# Designing a nanobody against a response regulatory domain

The target is a response regulatory domain-containing protein from unclassified Acidobacteriota, possibly just one domain of it: MKTILVVGRDWKFRALLRAQLLEEGYAALGFETLEEAAAQLVFDRKPAALVFDTTDALPGSFQAQLTALAERLPVLIATAADESLDAGRARLLRRPLRIEDVMAELRALLID

The starting binder is a nanobody (VHH): EVQLVESGGGLVQAGGSLRLSCVASGIISNSFLMAWYRQPPGNERDWVATILGTFTLYADSVKGRFTVSRDNAKNTLYLQMNSLEPEDTATYYCWDYNRDIWGQGTLVTVSS

Here is the predicted structure of the unmutated complex.
Amino acid sequence: MKTILVVGRDWKFRALLRAQLLEEGYAALGFETLEEAAAQLVFDRKPAALVFDTTDALPGSFQAQLTALAERLPVLIATAADESLDAGRARLLRRPLRIEDVMAELRALLID
Amino acid sequence: EVQLVESGGGLVQAGGSLRLSCVASGIISNSFLMAWYRQPPGNERDWVATILGTFTLYADSVKGRFTVSRDNAKNTLYLQMNSLEPEDTATYYCWDYNRDIWGQGTLVTVSS
């Protein structure tokens, strides 16, 4: 069973995505911040992917951390259409988005 | 290839203090998730502390007594250990999540 980390301050996005992930047979752990999700990495060093929702995150507060995480773990970023962001190795999805769009990109990211 | 080398271990009386160092042969930056683990004699390796940027997290058994820090100019991770107890006796390892590498360990023995 693959574990997906779902990170973001928007509890509605986390709840919807986690519900769909569970429906599709994933384990899904929700966190408000990258720092909270990082605590999980010391216990589960091989999550299959991390989905980061930039909603209500402070600009520039996460860029370096996401870049470094994307070097070791598949990262998908859901962000605002006008967000200035260097995704590096991460996959970037710009709003408007449906949960289906996030799931399609996540599946593609995991097919390796 | 980057290597991690721990130092600063030794014999110390209960109630004493010790500072461990972990020197990396390559650059470690604020975006790197670094951690300390310890392996008590005859037991499994246990997580002690994590640092990512300015975020730090501690195992309950060491919280308030141990402090993890980093000096990026020296590529060095530190563990300040205060109020040491015999139960802290272990080989201490540093871990670089981003590269998935471990040091060789440094032995700390806390006597009664």

The site is a mostly helical patch of the target. Its hydrophobic residues, including Ala39, Leu41, Val42 and Phe43, are flanked by Glu35, Arg72 and the loop residue Arg45. The nanobody initially meets it with all three CDR loops and with framework residues Tyr37 and Trp47.

All structures and binding outcomes here are computed, and none is measured. Numbering is sequential along each chain and follows no antibody scheme. Every mutation is in the binder, and each variant is built on and compared with the current lead, the best design so far.

## Variant 1: Phe55Asn and Asn98Asp

What do an amide in CDR2 and an acid in CDR3 do?

Prediction: The modelled interaction gets weaker. In the starting design, Phe55 rests against target Glu35, and Asn98 hydrogen-bonds to the backbone of target Ala68. The mutations remove a ring and a side-chain hydrogen-bond donor, and the variant has no reliable placement. The starting design remains the lead.

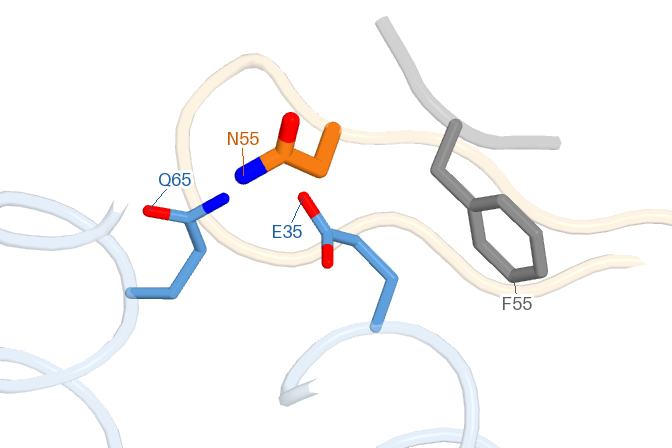
Phe55Asn near target Glu35 and Gln65, with the old side chain gray, the new one orange and target residues blue. The close-ups each come from a single predicted structure, whose polar contacts are dashed; the text goes by what most predictions agree on, which may be fewer bonds.

## Variant 2: Thr50Phe and Asn98Asp

What if the same acid comes with a ring at CDR2 position 50?

Prediction: Predicted binding is improved. Thr50 touches target Val42, whereas Phe50 also covers Ala39. Asp98 exchanges the bond to target Ala68 for a salt bridge with Arg72 and a backbone hydrogen bond to Arg45. Binder Phe32 gains contact with target Leu41 and Arg72, while binder Asp100 leaves Arg72. Wider hydrophobic cover and charge pairing may both help. Both mutations are carried forward.

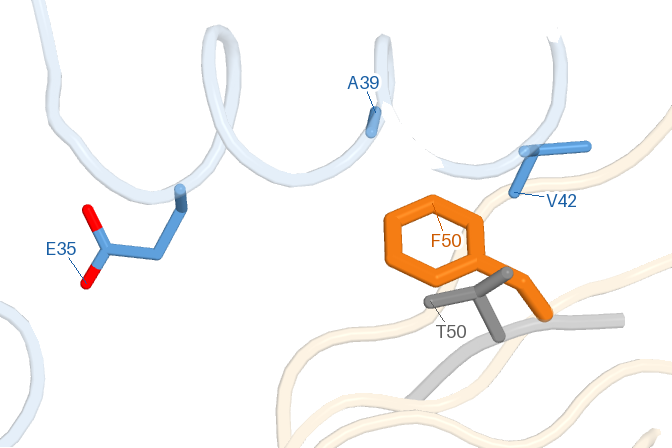
Thr50Phe beside target Glu35, Ala39 and Val42.

## Variant 3: Tyr97Lys and Asp100Glu

How does CDR3 respond to a lysine and a longer acid?

Prediction: Modelled binding is greatly reduced. Tyr97 lies against target Leu41, Arg45 and Arg72 and hydrogen-bonds with Arg45, which also forms a salt bridge with binder Asp100. Lysine would bring positive charge between the arginines, perhaps explaining why the variant cannot be placed with confidence. The lead stays.

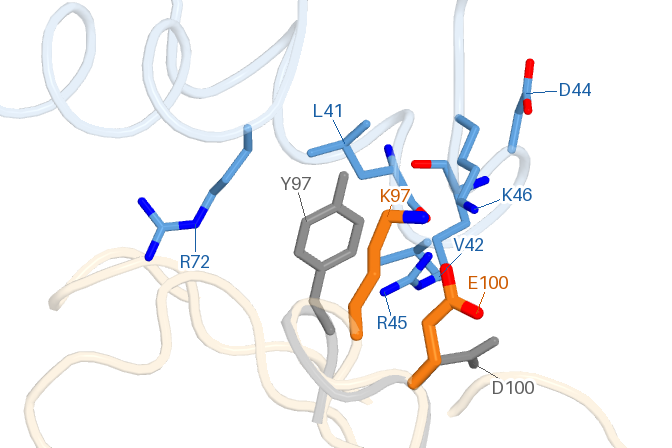
Tyr97Lys and Asp100Glu, laid onto the earlier pose, with target Leu41, Arg45 and Arg72.

## Variant 4: Tyr97Glu and Asp98Gln

Can the negative charge in CDR3 move one position along?

Prediction: The pair is predicted to impair binding severely, with no dependable complex emerging. Glutamate suits arginines in charge but lacks the ring that covers target Leu41. Neutral Gln98 also cannot reproduce the salt bridge from Asp98 to target Arg72. Neither is kept.

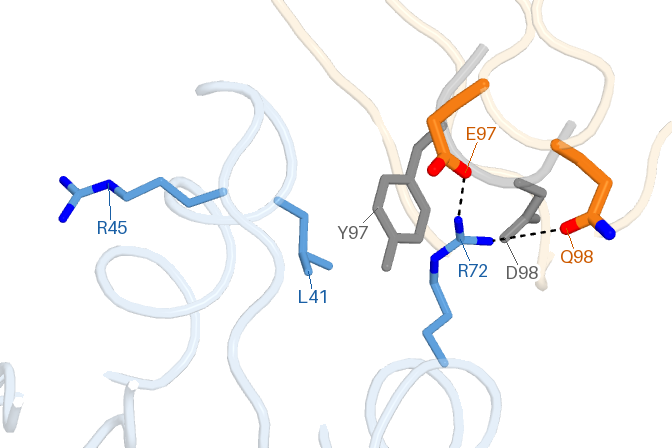
Tyr97Glu and Asp98Gln with target Leu41, Arg45 and Arg72.

## Variant 5: Leu57Lys

What happens when a CDR2 leucine becomes charged?

Prediction: The modelled interaction gets stronger. Leu57 only grazes target Ala39, and Lys57 has no persistent partner, while binder Leu33 gains contact with target Val42. Lysine may suit an exposed rim position, though the contacts do not clearly explain the gain. This variant becomes the current lead.

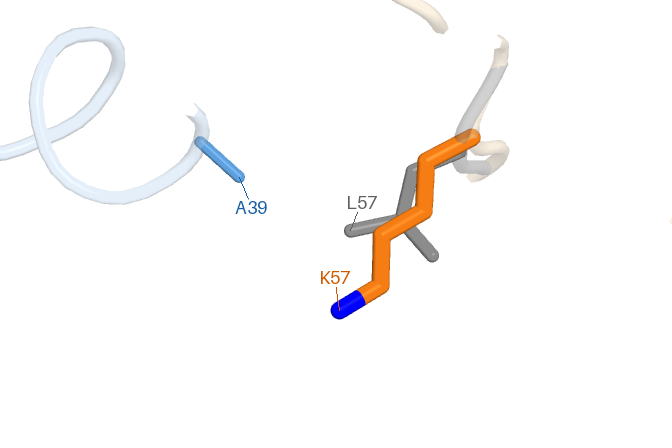
Leu57Lys near target Ala39.

## Variant 6: Phe55His and Tyr97Phe

Are the rings in CDR2 and CDR3 interchangeable with similar ones?

Prediction: Predicted binding falls sharply, and the binder's position becomes uncertain. Histidine offers target Glu35 a smaller, more polar ring than Phe55 does. Phe97 lacks the hydroxyl with which Tyr97 hydrogen-bonds to the backbone of target Arg45. Either could matter, and the lead stands.

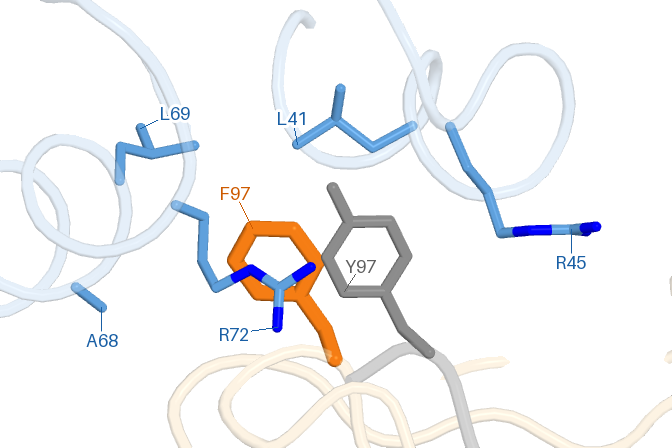
Tyr97Phe among target Leu41, Arg45, Leu69 and Arg72.

## Variant 7: Phe32Glu and Arg99Tyr

What follows from an acid in CDR1 and another ring in CDR3?

Prediction: The modelled interaction gets much weaker, with no trustworthy arrangement. In the lead, Phe32 nestles against target Leu41, Ala68, Leu69 and Arg72, whereas Arg99 just brushes target Arg45. Burying a carboxylate on that largely nonpolar surface seems the likelier problem. Both mutations are dropped.

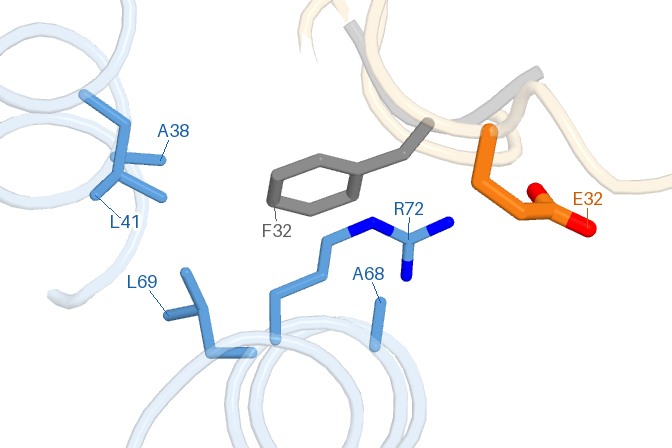
Phe32Glu with target Leu41, Ala68, Leu69 and Arg72.

## Variant 8: Leu33Ile and Phe50Lys

How does an isomer swap in CDR1 fare alongside a lysine in CDR2?

Prediction: Binding is predicted to suffer heavily, and the docking is unresolved. Leu33 covers target Leu41 and Val42, and Phe50 covers target Ala39 and Val42. Isoleucine stays hydrophobic, but lysine brings a charge to residues that cannot compensate for it. The lead is retained.

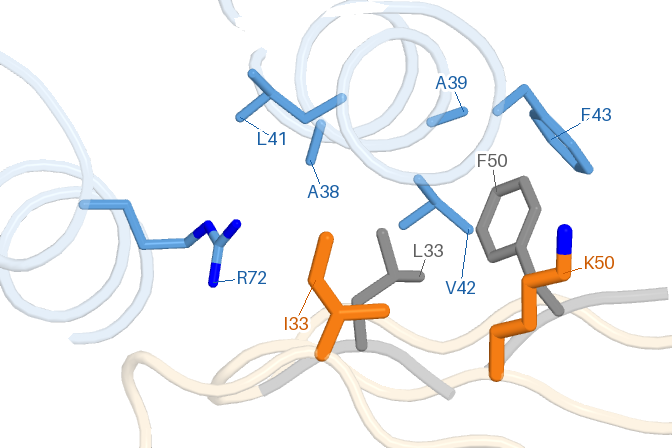
Leu33Ile and Phe50Lys over target Ala39, Leu41 and Val42.

## Variant 9: Phe32Met and Phe55Leu

Can aliphatic side chains stand in for rings in CDR1 and CDR2?

Prediction: Predicted binding is strongly reduced, and no convincing complex forms. Phe32 sits on the target's Leu41 and Leu69 patch, and Phe55 against target Glu35. Both replacements are hydrophobic, which suggests that flat shape matters at one position or both. The phenylalanines stay.

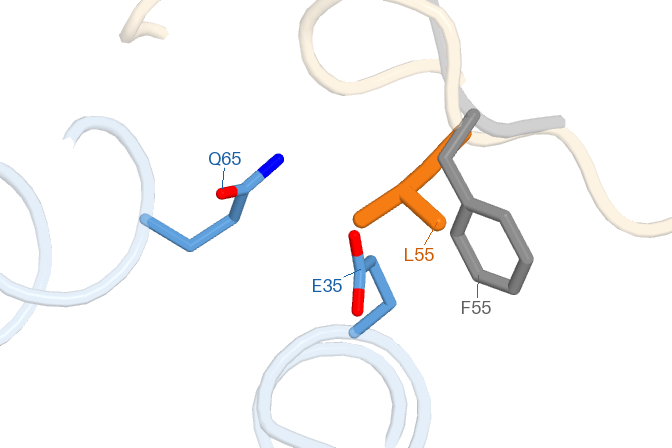
Phe55Leu, laid onto the earlier pose, near target Glu35 and Gln65.

## Variant 10: Leu52Glu and Asp98Leu

What if CDR2 gains an acid while CDR3 gives one up?

Prediction: The modelled interaction weakens greatly, leaving the binding mode unclear. Leu52 skims target Glu35 and Ala38, so glutamate there could face repulsion. Leu98 cannot replace the salt bridge between Asp98 and target Arg72. The pair is set aside.

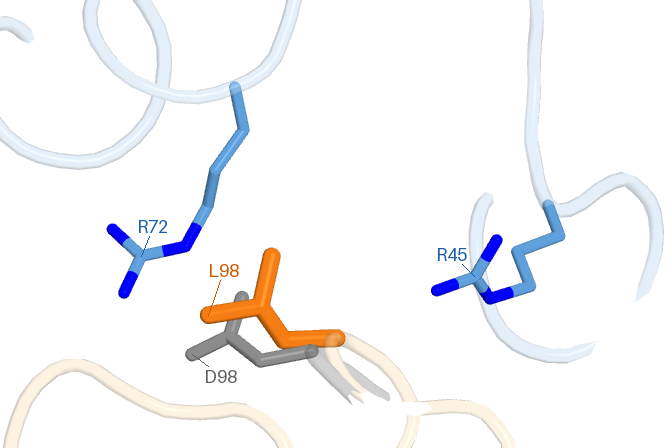
Asp98Leu, laid onto the earlier pose, with target Arg45 and Arg72.

## Variant 11: Leu52Arg and Tyr97Trp

How do larger side chains fare in CDR2 and CDR3?

Prediction: They are predicted to impair binding substantially, with no settled orientation. Arginine might pair with target Glu35, but it is much longer than the lightly touching Leu52. Tryptophan adds bulk and lacks the hydroxyl that ties Tyr97 to target Arg45. The lead does not change.

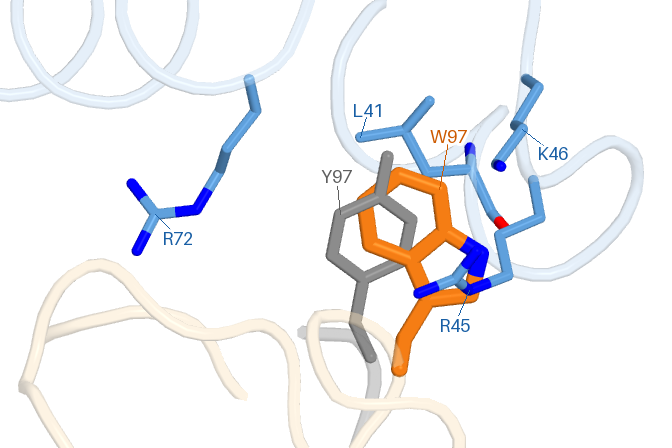
Tyr97Trp, laid onto the earlier pose, with target Leu41, Arg45, Lys46 and Arg72.

## Variant 12: Phe50Ile and Asp100Phe

What do a branched residue in CDR2 and a ring in CDR3 bring?

Prediction: Modelled binding drops steeply, and the fit cannot be trusted. Isoleucine may cover target Ala39 and Val42 less well than Phe50 does. Phe100 removes the negative charge that Asp100 holds against target Arg45. Neither mutation goes forward.

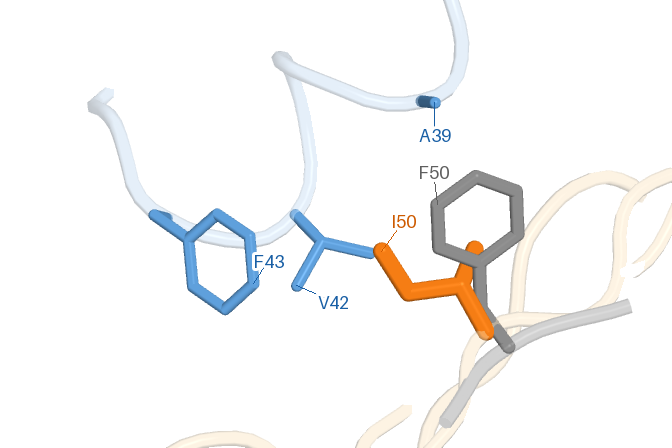
Phe50Ile beside target Ala39, Val42 and Phe43.

## Variant 13: Leu33Ile and Tyr97Trp

What happens when these CDR1 and CDR3 mutations are paired with each other?

Prediction: Predicted binding is reduced. Ile33 keeps the contacts with target Leu41 and Val42. Trp97 reaches further, to target Leu69 and Leu73, and hydrogen-bonds to the Leu41 backbone. However, binder residues 97 and 98 lose their hydrogen bonds with target Arg45, and binder Phe32 loses target Leu41 and Arg72. The bigger ring seems to gain contact at its neighbors' expense. The lead holds.

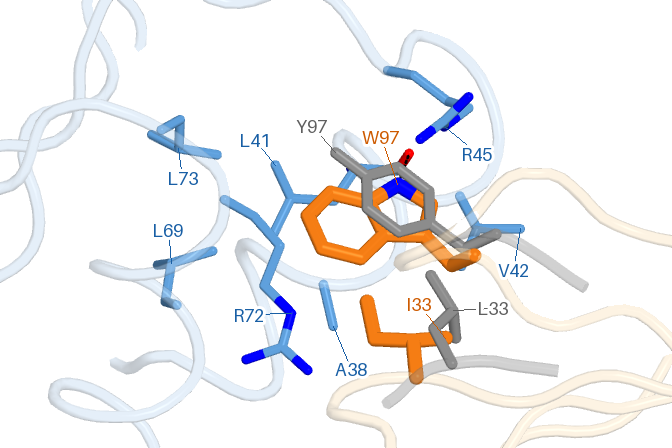
Tyr97Trp and Leu33Ile with target Leu41, Val42, Arg45, Leu69, Arg72 and Leu73.

## Variant 14: Phe32Leu and Phe50Thr

What is the effect of shrinking a CDR1 ring and restoring the CDR2 threonine?

Prediction: The modelled interaction is far weaker, without a credible placement. Leucine offers less surface than Phe32 to the patch around target Leu69. Threonine, in the starting design, touches target Val42 but misses Ala39. Thinner hydrophobic cover is a plausible cause, and the lead is kept.

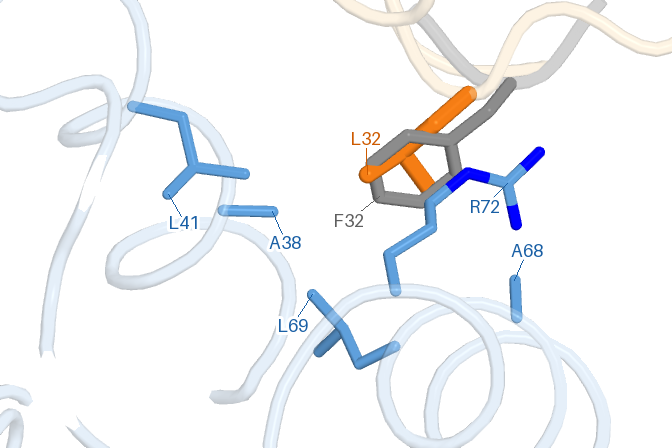
Phe32Leu with target Leu41, Ala68, Leu69 and Arg72.

## Variant 15: Phe32Tyr and Leu33Phe

How does the interface respond when adjacent CDR1 residues grow?

Prediction: A large loss of binding is predicted, and the geometry is uncertain. Phe32 and Leu33 both already touch target Leu41, so an added hydroxyl and an added ring may crowd that surface. Both are discarded.

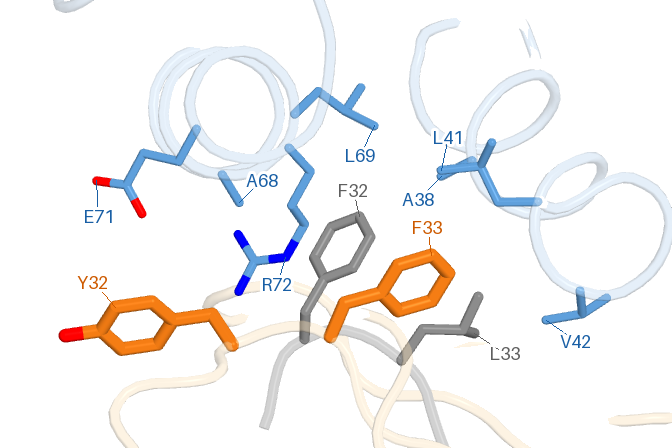
Phe32Tyr and Leu33Phe with target Leu41, Val42, Leu69 and Arg72.

## Variant 16: Phe55Val and Tyr97Phe

What if phenylalanine in CDR3 is paired with valine in CDR2?

Prediction: Predicted binding is much reduced, with no well-defined complex. Valine has less reach than Phe55 toward target Glu35, and Phe97 cannot make the hydroxyl's bond to target Arg45. As in variant 6, both positions change, so their effects cannot be separated. The lead remains.

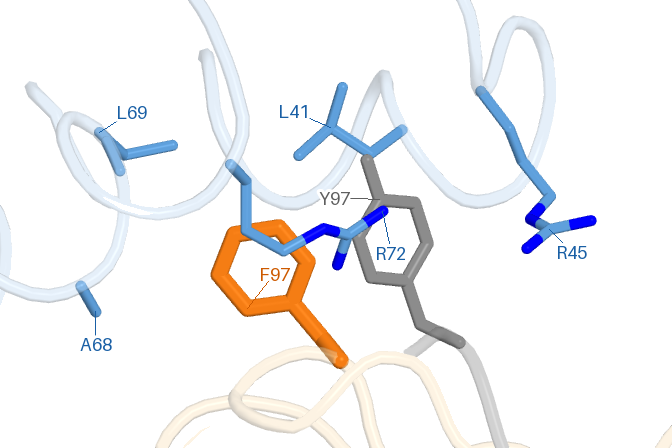
Tyr97Phe with target Leu41, Arg45, Ala68 and Arg72.

## Variant 17: Phe50Met and Arg99Gln

What do a flexible hydrophobe in CDR2 and a neutral amide in CDR3 do?

Prediction: The modelled interaction gets much stronger. Met50 touches target Ala39 and Val42, as Phe50 does, and binder Phe55 now also reaches target Glu36. Gln99 gives up Arg99's glancing contact with target Arg45. Methionine may mold better to the helix, and losing a positive charge near an arginine may ease repulsion, but neither effect is isolated. Both mutations enter the current lead.

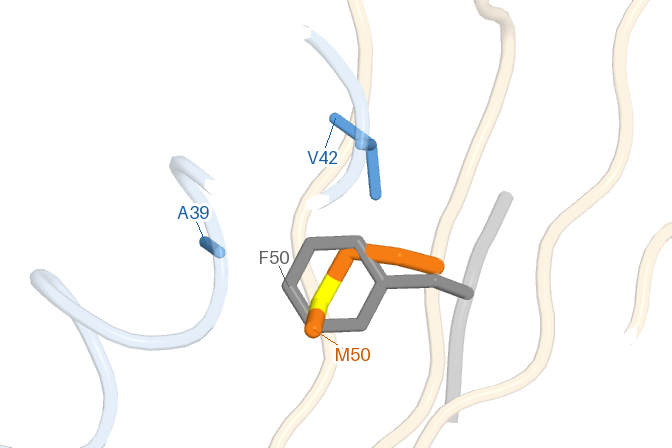
Phe50Met beside target Ala39 and Val42.

## Variant 18: Met50Thr and Phe55Trp

What comes of shifting bulk from one CDR2 position to another?

Prediction: The shift is predicted to impair binding greatly. Thr50 keeps target Val42 but loses Ala39. Trp55 picks up target Ala39 alongside Glu35 and Glu36, and binder Leu33 and Leu52 also gain contacts. These additions apparently cannot replace methionine's fit, though tryptophan may carry its own cost. The lead keeps Met50 and Phe55.

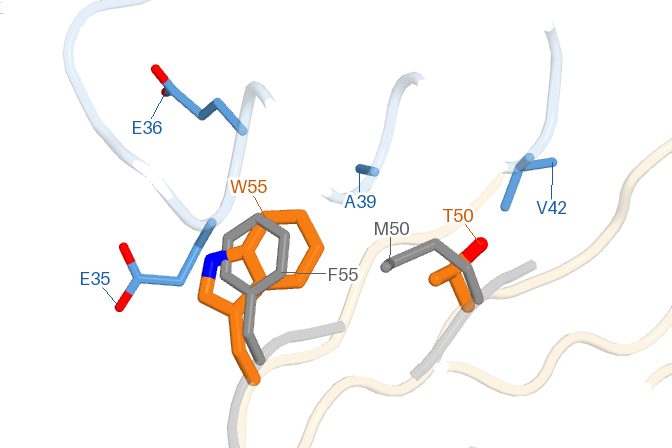
Met50Thr and Phe55Trp with target Glu35, Glu36, Ala39 and Val42.

## Variant 19: Tyr97Glu and Asp100Asn

Can an acid at CDR3 position 97 take over from the one at 100?

Prediction: Modelled binding is sharply reduced, and the binder cannot be reliably positioned. Glu97 removes the ring lying against target Leu41 and both arginines, while neutral Asn100 cannot keep the salt bridge with target Arg45. Preserving net charge does not appear to be enough. Neither mutation is adopted.

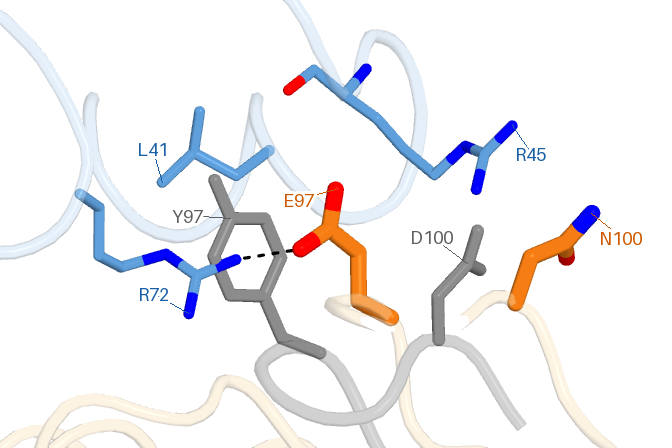
Tyr97Glu and Asp100Asn with target Leu41, Arg45 and Arg72.

## The resulting design

The best design is variant 17, carrying Thr50Met, Leu57Lys, Asn98Asp and Arg99Gln relative to the start. Its predicted binding is greatly improved, and its interface is modelled with confidence.

Its sequence is: EVQLVESGGGLVQAGGSLRLSCVASGIISNSFLMAWYRQPPGNERDWVAMILGTFTKYADSVKGRFTVSRDNAKNTLYLQMNSLEPEDTATYYCWDYDQDIWGQGTLVTVSS

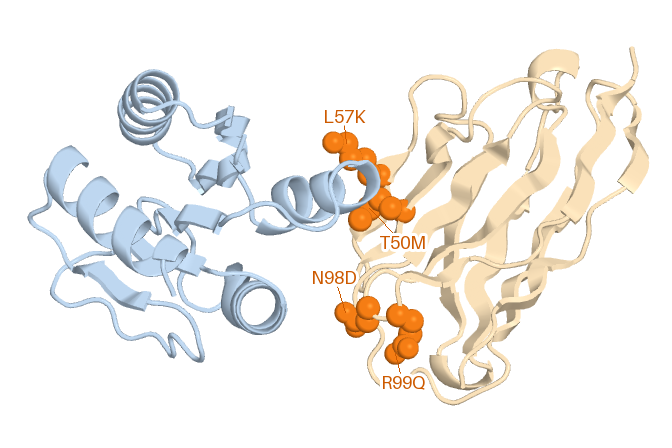
The whole final complex, with the target pale blue, the binder pale orange and the side chains that differ from the start as orange spheres.

## What this target wants from a binder

The predictions favor closely fitted hydrophobic side chains over the target's helices. Binder Phe32 covers target Leu41, Ala68, Leu69 and Arg72, while binder Leu33, Trp47, Met50 and Trp95 surround target Val42, whose backbone hydrogen-bonds to binder Tyr37. Position 50 does best with a long, flexible hydrophobe reaching target Ala39, and position 55 with phenylalanine against target Glu35 and Glu36.

At the target's arginines, the models favor an aromatic residue supported by acids. Binder Tyr97 combines packing with hydrogen bonds to target Arg45, Asp98 pairs with target Arg72, and Asp100 with target Arg45. At the rim, polar Lys57 and Gln99 need no lasting target contact.

The predictions argue against charges at binder positions 32, 50 and 97, against removing the CDR3 acids, and against adding bulk just to gain contacts. Even close substitutes for Phe32, Phe55 and Tyr97 appear only in variants with weaker predicted binding. Because every mutation except Leu57Lys comes in a pair, these preferences for individual positions remain inferences.